# Sequence variants of a nanobody against a bacterial HEAT repeat protein

The target is a HEAT repeat domain-containing protein from Bacteria.

Target sequence: MTIIDKLATSLHRKDEGPNQELAKEIANRDDRAAVKELVDNLHHSDKNIQSDCIKVLYEIGDLQPSLIAEYIQEFVAMLDHKNNRLVWGL

Starting nanobody, numbered sequentially along the chain: QVQLVESGGGSVQAGGSLRLSCAASGYIGGLRLSGWFRQAPGKEREGVAALIVIGGLTYYADSVKGRFTVSLDNAKNTVYLQMNSLKPEDTALYYCAALRLNFGVGSSLDDDFYWGQGTQVTVSA

Here is the predicted structure of the unmutated complex.
């Protein structure tokens, strides 16, 4: 079972409970491999999976910022990627 | 609904300083990431600075490290970019951006991104 299989969307849930519990587990275990898996899926084809990955990563950051610090450039790249201003401004 | 408005741009000689402001209006509860991007004529847009609000983590592009500082004033709902030791290559249109996450039922990531209109910074040699 992958980290993606534990996301609220993968469990067919409409609430954030699974994402919040997953973030607590990852932070408590200092599970850097799980953090990498979430980051690797920030561009997942399913937008609900993307959203859950980002939510879990920010919950982890609230609990233990050191786990996400090395990936801050990927968050900035994600923000840039979602920028509709280039589309509208061009 | 959040609206971002940049200000503080202008013309300055090389070596000078400017402080950009990004004022947020509307409900900003749940703001997670705020950042500054710039685009010069003929170049790709680049992220120059960002702040992850709760963790206090900051990002700076290598080209601006040590010269630019991002900060947040919660009381004014405003993100600042302090730009020191400005160079002609810093000339660009500067945009602020934000990600707000609603940790609740049915929120969509695509609806949580906000961008300002941009403010021009011109640095003359």
């Amino acid at each position: 079972m992958t980290i993606i299989d534990k996301l609220a969307t993968s469990l067919h849930r409409k609430d954030e409970g699974p994402n919040q519990e997953l973030a607590k587990e990852i932070a408590n275990r200092d599970d850097r491999a799980a953090v990498k898996e979430l980051v690797d899926n920030l561009h997942h084809s399913d937008k609900n999976i993307q959203s859950d990955c980002i939510k879990v990563l920010y919950e982890i950051g609230d609990l233990q910022p050191s786990l996400i610090a090395e990936y801050i450039q990927e968050f900035v790249a994600m923000l840039d990627h979602k920028n509709n201003r280039l589309v509208w401004g061009l | 609904q959040v609206q971002l408005v940049e200000s503080g741009g202008g013309s300055v000689q090389a070596g000078g300083s400017l402080r950009l402001s990004c004022a947020a209006s509307g409900y900003i509860g749940g703001l997670r990431l705020s950042g500054w991007f710039r685009q010069a004529p003929g170049k790709e847009r680049e992220g120059v600075a960002a702040l992850i609000v709760i963790g206090g983590l900051t990002y700076y592009a290598d080209s601006v490290k040590g010269r630019f500082t991002v900060s947040l004033d919660n009381a004014k709902n405003t993100v600042y970019l302090q730009m020191n030791s400005l160079k002609p290559e810093d000339t660009a249109l500067y945009y602020c951006a934000a990600l707000r996450l609603n940790f609740g039922v049915g929120s969509s990531l695509d609806d949580d991104f906000y961008w300002g209109q941009g403010t021009q910074v011109t640095v003359s040699a």

Every structure and every binding effect reported here was inferred by computation; none was measured.

## 1. Arg32Phe

The first variant replaced a CDR1 residue of the starting design, Arg32, with phenylalanine. The mutation was predicted to be beneficial, and it was carried into the template. Arg32 had rested against a single target residue, Tyr58. Phe32 kept that contact and added target Ile54, Ile68 and Phe75. Nearby, binder Ile54 gained a contact with target Gly61 and binder Leu99 one with target Ile54, while Phe103 lost its contact with Glu59. The likely reason is that an uncharged aromatic ring suits these mostly hydrophobic neighbors better than a charged side chain does.

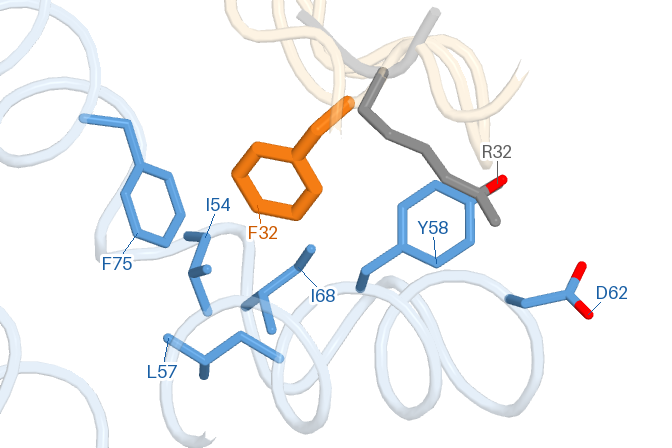
Close-up of Arg32Phe, with the old side chain in gray, the new one in orange and target residues Ile54, Leu57, Tyr58, Asp62, Ile68 and Phe75 in blue. Dashes in these pictures mark polar contacts in a single prediction; the text goes by what most predictions agree on, which may be fewer bonds.

## 2. Leu101Ser

In CDR3, Leu101 was changed to serine. Computed binding went down sharply, and the template stayed as it was. In the template, Leu101 lay against target Ile54 and Tyr58. With serine in its place, the model no longer settled on a reliable placement of the binder, so there were no new contacts to compare. Serine is small and polar, and it probably could not replace the hydrophobic contact that leucine supplied.

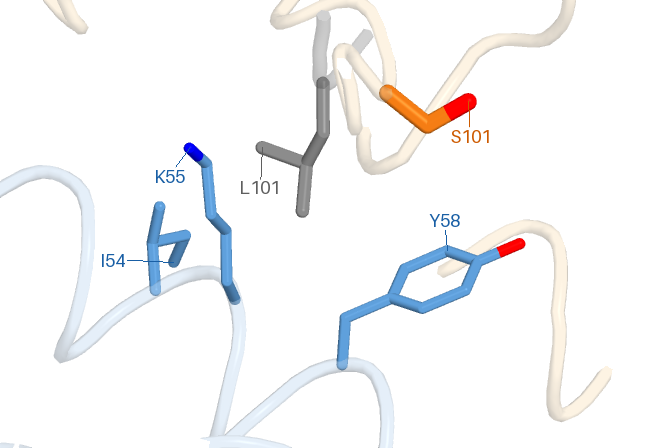
Close-up of Leu101Ser, with target residues Ile54, Lys55 and Tyr58.

## 3. Leu33Phe

The next variant enlarged a CDR1 side chain, turning Leu33 into phenylalanine. This was predicted to be deleterious, and the template was retained. Leu33 touched target Phe75 and Leu79, and Phe33 touched the same two residues. The only other recorded change was a new contact between Phe32 and target Leu57. The contact lists therefore do not account for the loss. One possibility is that the larger ring was harder to accommodate in the same place.

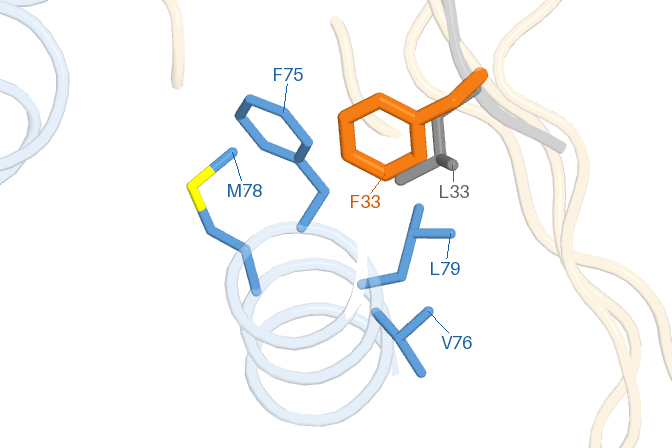
Close-up of Leu33Phe, with target residues Phe75, Val76, Met78 and Leu79.

## 4. Leu57Met

Leu57, in CDR2, was replaced by methionine. The mutation was predicted to be neutral, so the template did not change. Leu57 sat against target Pro65 and Ala69; Met57 held both and also reached Ile68. Elsewhere, Trp115 of the binder framework picked up a contact with Lys82. Both side chains are hydrophobic and similar in size, which may be why the exchange made so little difference.

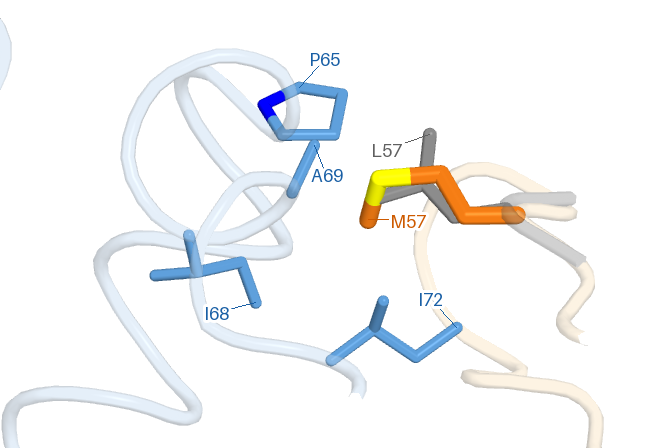
Close-up of Leu57Met, with target residues Pro65, Ile68, Ala69 and Ile72.

## 5. Leu33Val + Ala97Lys + Leu99Asn

This variant combined a CDR1 mutation, Leu33Val, with two in CDR3, Ala97Lys and Leu99Asn. Together they were predicted to diminish binding severely, and the template was kept. Val33 still met Phe75 and Leu79. Lys97 stayed against Leu79, as Ala97 had been, and added a hydrogen bond to that residue's backbone. Asn99, however, held no lasting contact with the target, whereas Leu99 had lain against target Ile54.

The whole binder also shifted in the model. Phe37 lost Val76, Ser107 lost its hydrogen bond to Lys55, and Leu109 exchanged Gln50 for Met78. New contacts included a backbone hydrogen bond between Gly47 and Val87, and Tyr59 against Trp88. Replacing a hydrophobic leucine with polar asparagine may have contributed, but the three mutations cannot be separated here.

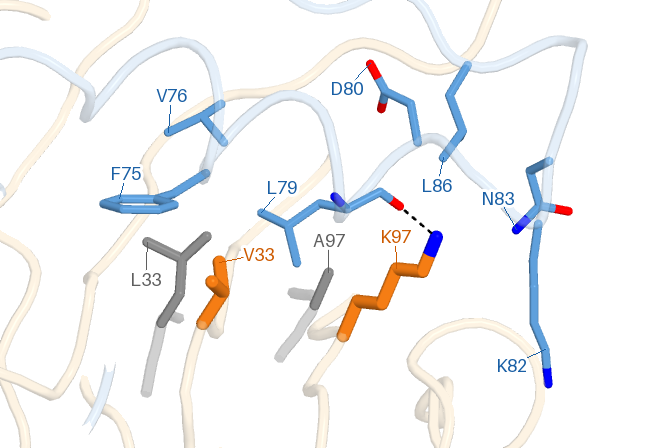
Close-up of Leu33Val and Ala97Lys, with target residues Phe75, Val76, Leu79, Asp80, Lys82, Asn83 and Leu86.

## 6. Ile54Arg

Here binder Ile54, in CDR2, became arginine. Computed binding went up, and Arg54 joined Phe32 in the template. Ile54 had rested on target Tyr58, Gly61 and Asp62. Arg54 retained all three contacts, and the model added a hydrogen bond to Tyr58 and salt bridges with Glu59 and Asp62. A positive charge beside two acidic target residues is a plausible source of the predicted gain.

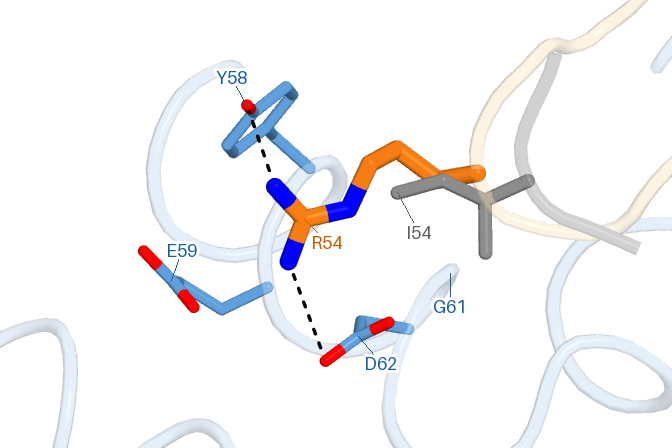
Close-up of Ile54Arg, with target residues Tyr58, Glu59, Gly61 and Asp62.

## 7. Tyr59Ser + Ala97Asp + Phe103Trp

Three mutations were made at once: Tyr59Ser in CDR2, and Ala97Asp and Phe103Trp in CDR3. The combination was predicted to be deleterious, leaving the template unchanged. Tyr59 had lain against Ile72 and Gln73; Ser59 still touched Ile72 and formed a hydrogen bond to Gln73. Asp97 kept the contact with Leu79 and gained both contact and a hydrogen bond with Asn83. Trp103 met the same residues as Phe103 had, namely Glu16, Lys55 and Tyr58, and Leu33 added Val76.

On paper, little was lost. The smaller serine may have given up useful aromatic surface at position 59, but the variant does not show which mutation carried the cost.

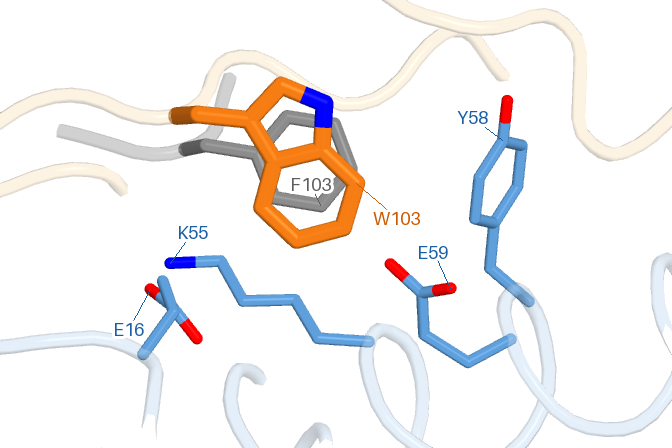
Close-up of Phe103Trp, with target residues Glu16, Lys55, Tyr58 and Glu59.

## 8. Phe32Arg + Val105Gly + Asp112Glu

This variant returned CDR1 position 32 to arginine and added two CDR3 mutations, Val105Gly and Asp112Glu. Computed binding went down, and the template was not replaced. Arg32 kept only Tyr58 of the four target residues that Phe32 had touched, losing Ile54, Ile68 and Phe75. Gly105 gave up the contact of Val105 with Lys14, while residue 112 had no lasting target contact in either form.

The binder also moved. Ile52 exchanged Ile68 for Tyr58, Arg54 left Gly61, and Leu99 left target Ile54. Two hydrogen bonds appeared, from the Asn102 backbone to Lys55 and from Asp111 to Ser51. The lost hydrophobic contacts at position 32 are a reasonable suspect, though this combination alone could not prove it.

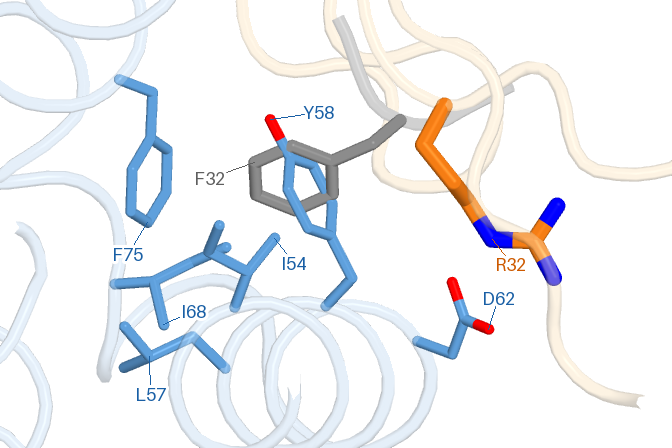
Close-up of Phe32Arg, with target residues Ile54, Leu57, Tyr58, Asp62, Ile68 and Phe75.

## 9. Phe32Arg

The same CDR1 mutation was then modelled by itself. Phe32Arg was predicted to be strongly deleterious, and the template kept its phenylalanine. Arg32 again touched Tyr58 but not Ile54, Ile68 or Phe75, and this time it formed a salt bridge with Asp62. Ile52 again exchanged Ile68 for Tyr58, Arg54 lost Gly61 and Leu99 lost target Ile54. New contacts were a hydrogen bond from the Gly104 backbone to Lys55 and Leu109 against Ser51. The added salt bridge apparently did not make up for the lost hydrophobic contact.

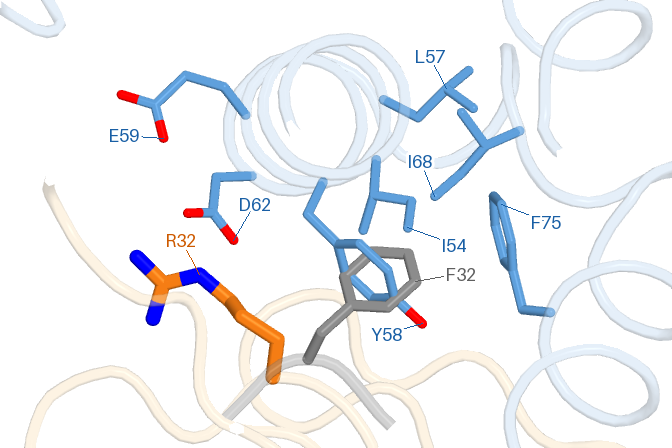
Close-up of Phe32Arg, with target residues Ile54, Leu57, Tyr58, Glu59, Asp62, Ile68 and Phe75.

## 10. Gly55Ile

In CDR2, Gly55 was replaced by isoleucine. This was predicted to diminish binding, so the template stood. Gly55 had made only marginal contact with target Gly61 and Pro65, and Ile55 pressed more fully against both. Leu57 also gained Ile72. Against this, Phe32 and Ile52 each lost Ile68, and Arg54 lost Gly61. The bulk added at position 55 may have disturbed neighboring side chains that were already well placed.

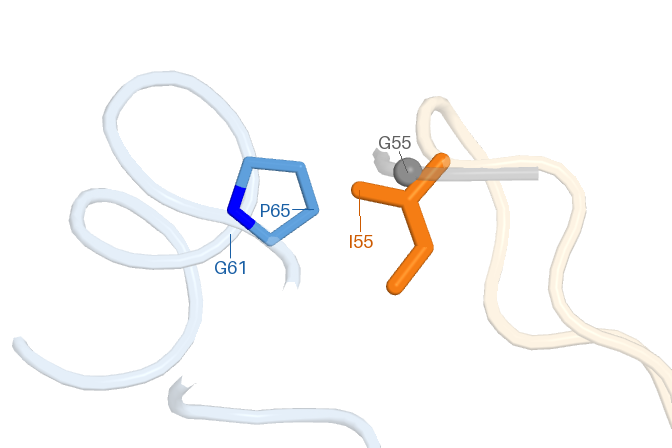
Close-up of Gly55Ile, with target residues Gly61 and Pro65.

## 11. Gly106Arg

Gly106, in CDR3, became arginine. Computed binding was essentially unchanged, and the template was kept. Gly106 had been at the edge of contact with Asn48; Arg106 came similarly close to Asn48 and Lys14, without a firm contact to either. The hydrogen bond from Ser107 to Lys55 was lost. A long side chain that finds no firm partner would be expected to contribute little.

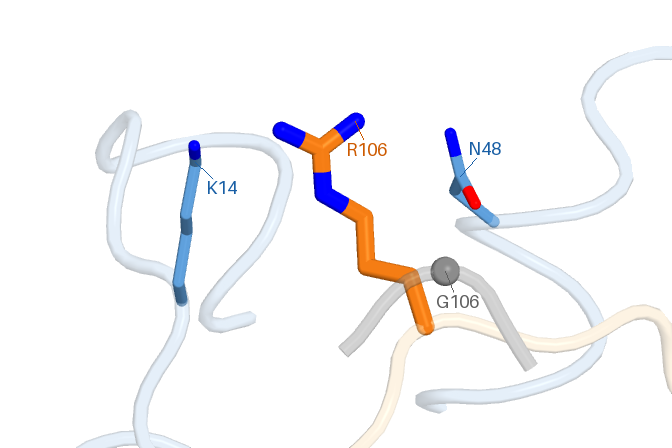
Close-up of Gly106Arg, with target residues Lys14 and Asn48.

## 12. Phe32Ser + Arg54Thr + Leu101Met

This variant changed one residue in each CDR: Phe32Ser in CDR1, Arg54Thr in CDR2 and Leu101Met in CDR3. The set was predicted to be deleterious, and the template remained in place. Ser32 touched only Tyr58, losing Ile54, Ile68 and Phe75. Thr54 kept Tyr58 and Asp62 but lost Gly61, the hydrogen bond to Tyr58 and both salt bridges. Met101 held the same target residues as Leu101: Ile54, Lys55 and Tyr58.

Ile52 exchanged Ile68 for Tyr58, Leu99 lost target Ile54 and Leu109 gained Ser51. The recorded losses centered on positions 32 and 54, where hydrophobic surface and positive charge were removed, but the share of each is unknown.

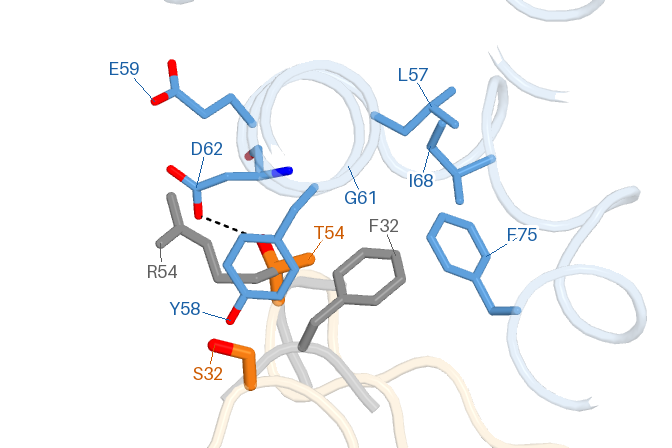
Close-up of Arg54Thr and Phe32Ser, with target residues Leu57, Tyr58, Glu59, Gly61, Asp62, Ile68 and Phe75.

## 13. Gly104Ser

Gly104, in CDR3, was changed to serine. The mutation was predicted to be neutral and was not carried forward. Both residues came only marginally near Lys55, and no other contact changed. A small side chain at the fringe of the interface had little to act on.

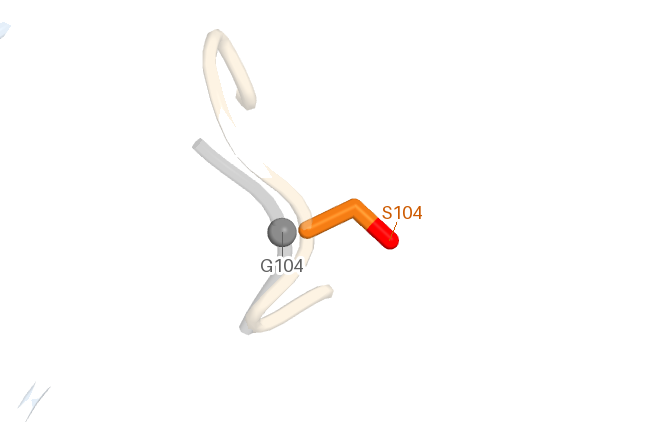
Close-up of Gly104Ser, where no target residue is close enough to be drawn.

## 14. Ile52Val + Gly106Arg + Ser108Thr

Ile52Val in CDR2 was combined with Gly106Arg and Ser108Thr in CDR3. The net predicted effect was negligible, and the template was retained. Ile52 had touched Ile68, Ile72 and Phe75, whereas the shorter Val52 reached only Ile72. Arg106 now formed a hydrogen bond to Thr9 and a salt bridge with Asp52, although it also lay near the like-charged Lys55. Thr108 settled against Lys47, which Ser108 had scarcely met.

Phe32 exchanged Ile68 for Leu57, and the Asn102 backbone gained a hydrogen bond to Lys55 as that from Ser107 disappeared. Gains and losses may have offset one another, but the individual effects were not resolved.

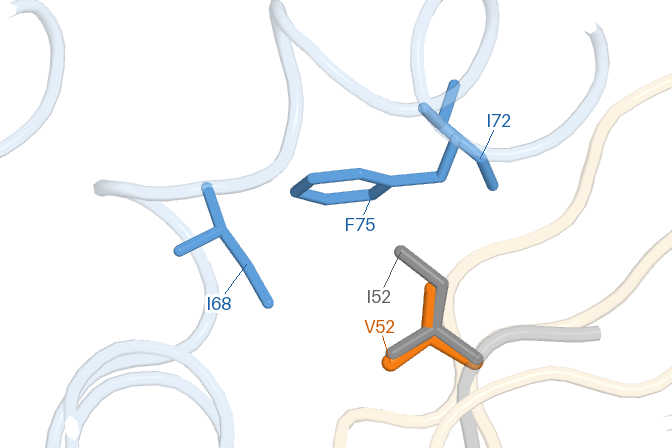
Close-up of Ile52Val, with target residues Ile68, Ile72 and Phe75.

## 15. Leu33Ile + Val105Ser + Gly106Arg

This variant paired Leu33Ile in CDR1 with two neighboring CDR3 mutations, Val105Ser and Gly106Arg. Together they were predicted to boost binding, and all three entered the template. Ile33 kept Phe75 and Leu79 and added Val76. Ser105 lost the contact of Val105 with Lys14 and came only marginally near Lys55. Arg106 lay against Lys14 and formed a hydrogen bond to Thr9.

Phe32 exchanged Ile68 for Leu57, and a hydrogen bond from the Asn102 backbone to Lys55 appeared while that from Ser107 was lost. Because Gly106Arg alone had been neutral, it does not explain the gain by itself. The better hydrophobic contact at position 33 may have helped, but no variant isolated it.

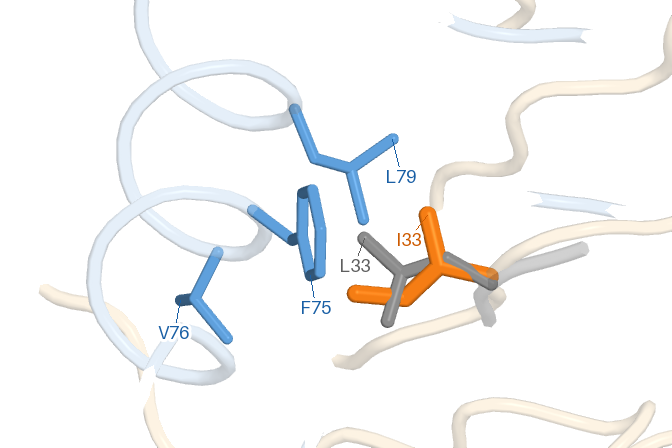
Close-up of Leu33Ile, with target residues Phe75, Val76 and Leu79.

## 16. Phe32Tyr

With the new template, CDR1 residue Phe32 was changed to tyrosine. Computed binding went down, and phenylalanine was kept. Phe32 had touched Ile54, Leu57, Tyr58 and Phe75; Tyr32 held only Ile54 and Tyr58. Arg54 lost Gly61, Leu99 lost target Ile54, and the hydrogen bond from the Ser107 backbone to Ser51 disappeared. Tyrosine keeps the aromatic ring but adds a polar hydroxyl, which may suit this hydrophobic site less well.

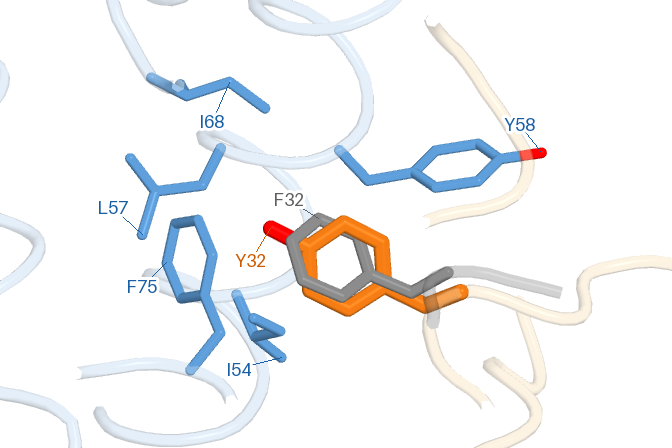
Close-up of Phe32Tyr, with target residues Ile54, Leu57, Tyr58, Ile68 and Phe75.

## 17. Phe32Arg

Arginine was tried again at position 32 in CDR1, now in the updated template. It was predicted to be strongly deleterious, and the template was unaltered. Arg32 retained Tyr58 and lost Ile54, Leu57 and Phe75. Ile33 lost Val76, and Arg54 lost both its hydrogen bond to Tyr58 and its contact with Gly61. Some contacts were gained: Ile52 with Tyr58, Phe103 with Glu59 and Arg106 with Asp15. As before, a charged side chain appeared poorly matched to hydrophobic surroundings.

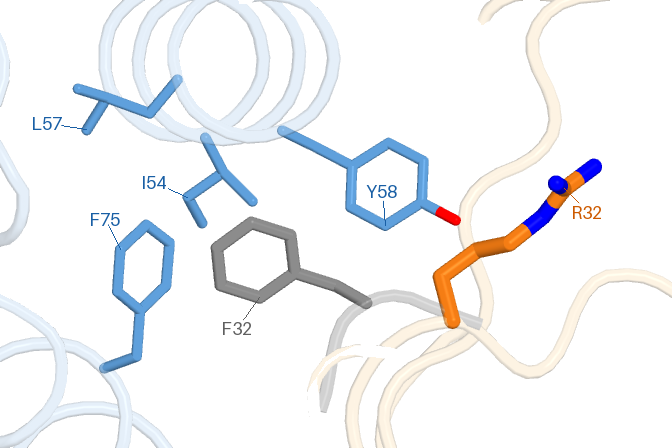
Close-up of Phe32Arg, with target residues Ile54, Leu57, Tyr58 and Phe75.

## 18. Ser105Gly

Ser105, in CDR3, was replaced by glycine. This was predicted to be neutral, and serine stayed in the template. Ser105 had been only marginally close to Lys55, and Gly105 had no steady contact at all. Phe32 lost Leu57 in the model, with no appreciable computed penalty. The serine side chain itself seemed to contribute little.

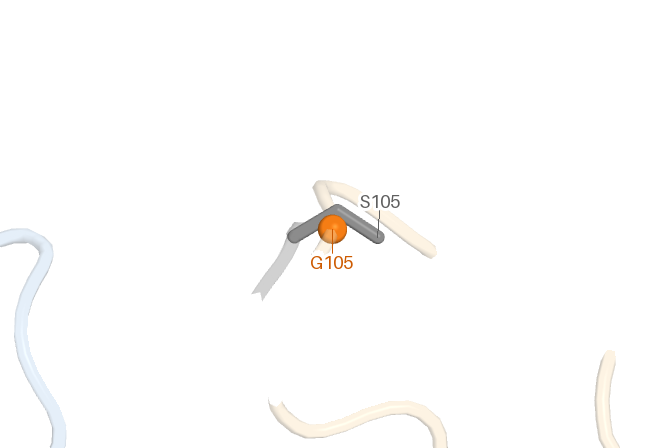
Close-up of Ser105Gly, where no target residue is close enough to be drawn.

## 19. Phe32Leu

The last variant put leucine at CDR1 position 32. It was predicted to diminish binding, and the template was left intact. Leu32 kept Ile54, Tyr58 and Phe75 but lost Leu57. Arg54 lost Gly61, Leu99 lost target Ile54, and the Ser107 backbone lost its hydrogen bond to Ser51. Arg45 gained a hydrogen bond to Asn84, and Leu109 gained Ser51. Leucine is hydrophobic but lacks an aromatic ring, which may explain why it fell short of phenylalanine.

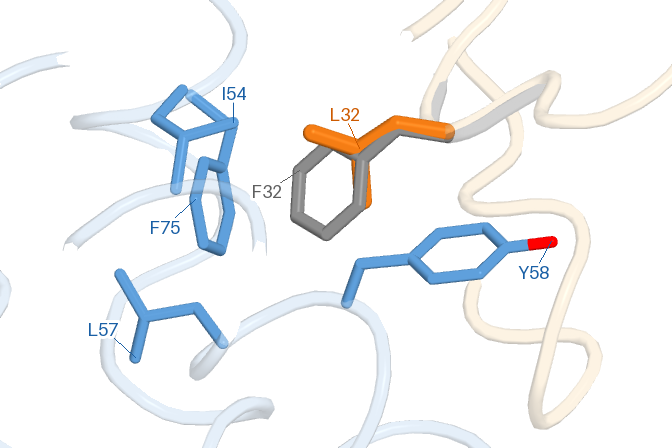
Close-up of Phe32Leu, with target residues Ile54, Leu57, Tyr58 and Phe75.

## Final design

The best design overall was the template from variant 15, which carried Arg32Phe, Leu33Ile, Ile54Arg, Val105Ser and Gly106Arg. Its binding was predicted to be far better than that of the starting nanobody.

Final sequence: QVQLVESGGGSVQAGGSLRLSCAASGYIGGLFISGWFRQAPGKEREGVAALIVRGGLTYYADSVKGRFTVSLDNAKNTVYLQMNSLKPEDTALYYCAALRLNFGSRSSLDDDFYWGQGTQVTVSA

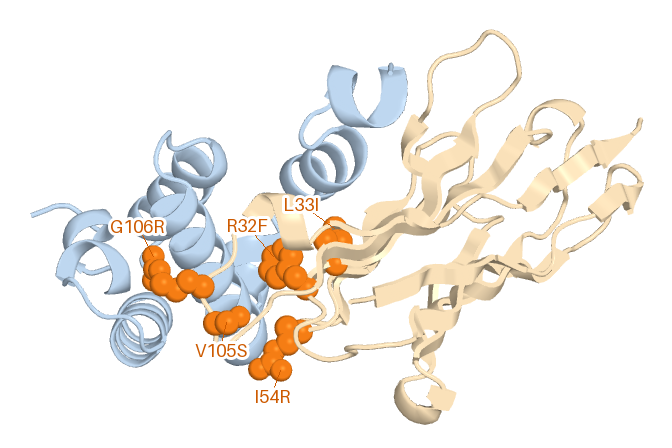
The whole final complex, with the target in pale blue, the binder in pale orange and the side chains that differ from the start as orange spheres.

## What this target wants from a binder

The predictions favor phenylalanine at position 32, facing target Ile54, Leu57, Tyr58 and Phe75. Tyrosine and leucine were both predicted to be worse, and arginine alone much worse, so this site appears to call for a side chain that is both aromatic and nonpolar. Serine was tested there only in a combination, which was also predicted to be worse.

Position 54 favors arginine, close to target Tyr58, Glu59 and Asp62. Its positive charge suits this acidic patch, and the one variant that removed it, alongside other mutations, lost predicted binding. Position 101 needs a hydrophobic side chain against target Ile54 and Tyr58. Serine there was predicted to be very damaging, while methionine preserved the contacts but was never tested alone.

Position 33 also faces hydrophobic residues, Phe75, Val76 and Leu79. Phenylalanine was predicted to be worse than leucine, and isoleucine arrived in a favorable combination, so its own value remains unproven. Position 57 accepted either leucine or methionine against Pro65 and Ala69.

Positions 104, 105 and 106 look more permissive. Gly104Ser, Ser105Gly and Gly106Arg were each predicted to be neutral alone, even though Ser105 and Arg106 belong to the final design. Other modelled contacts, such as Asp110 with Lys47 and Lys82, and Arg45 with Asp80, fit simple charge pairing but were never tested by mutation.

The predictions advise against placing charge at position 32, a small polar residue at position 101 or added bulk at position 55. They also caution against judging a mutation by its new contacts alone: Phe32Arg gained a salt bridge and Gly55Ile gained contact, yet both were predicted to weaken binding.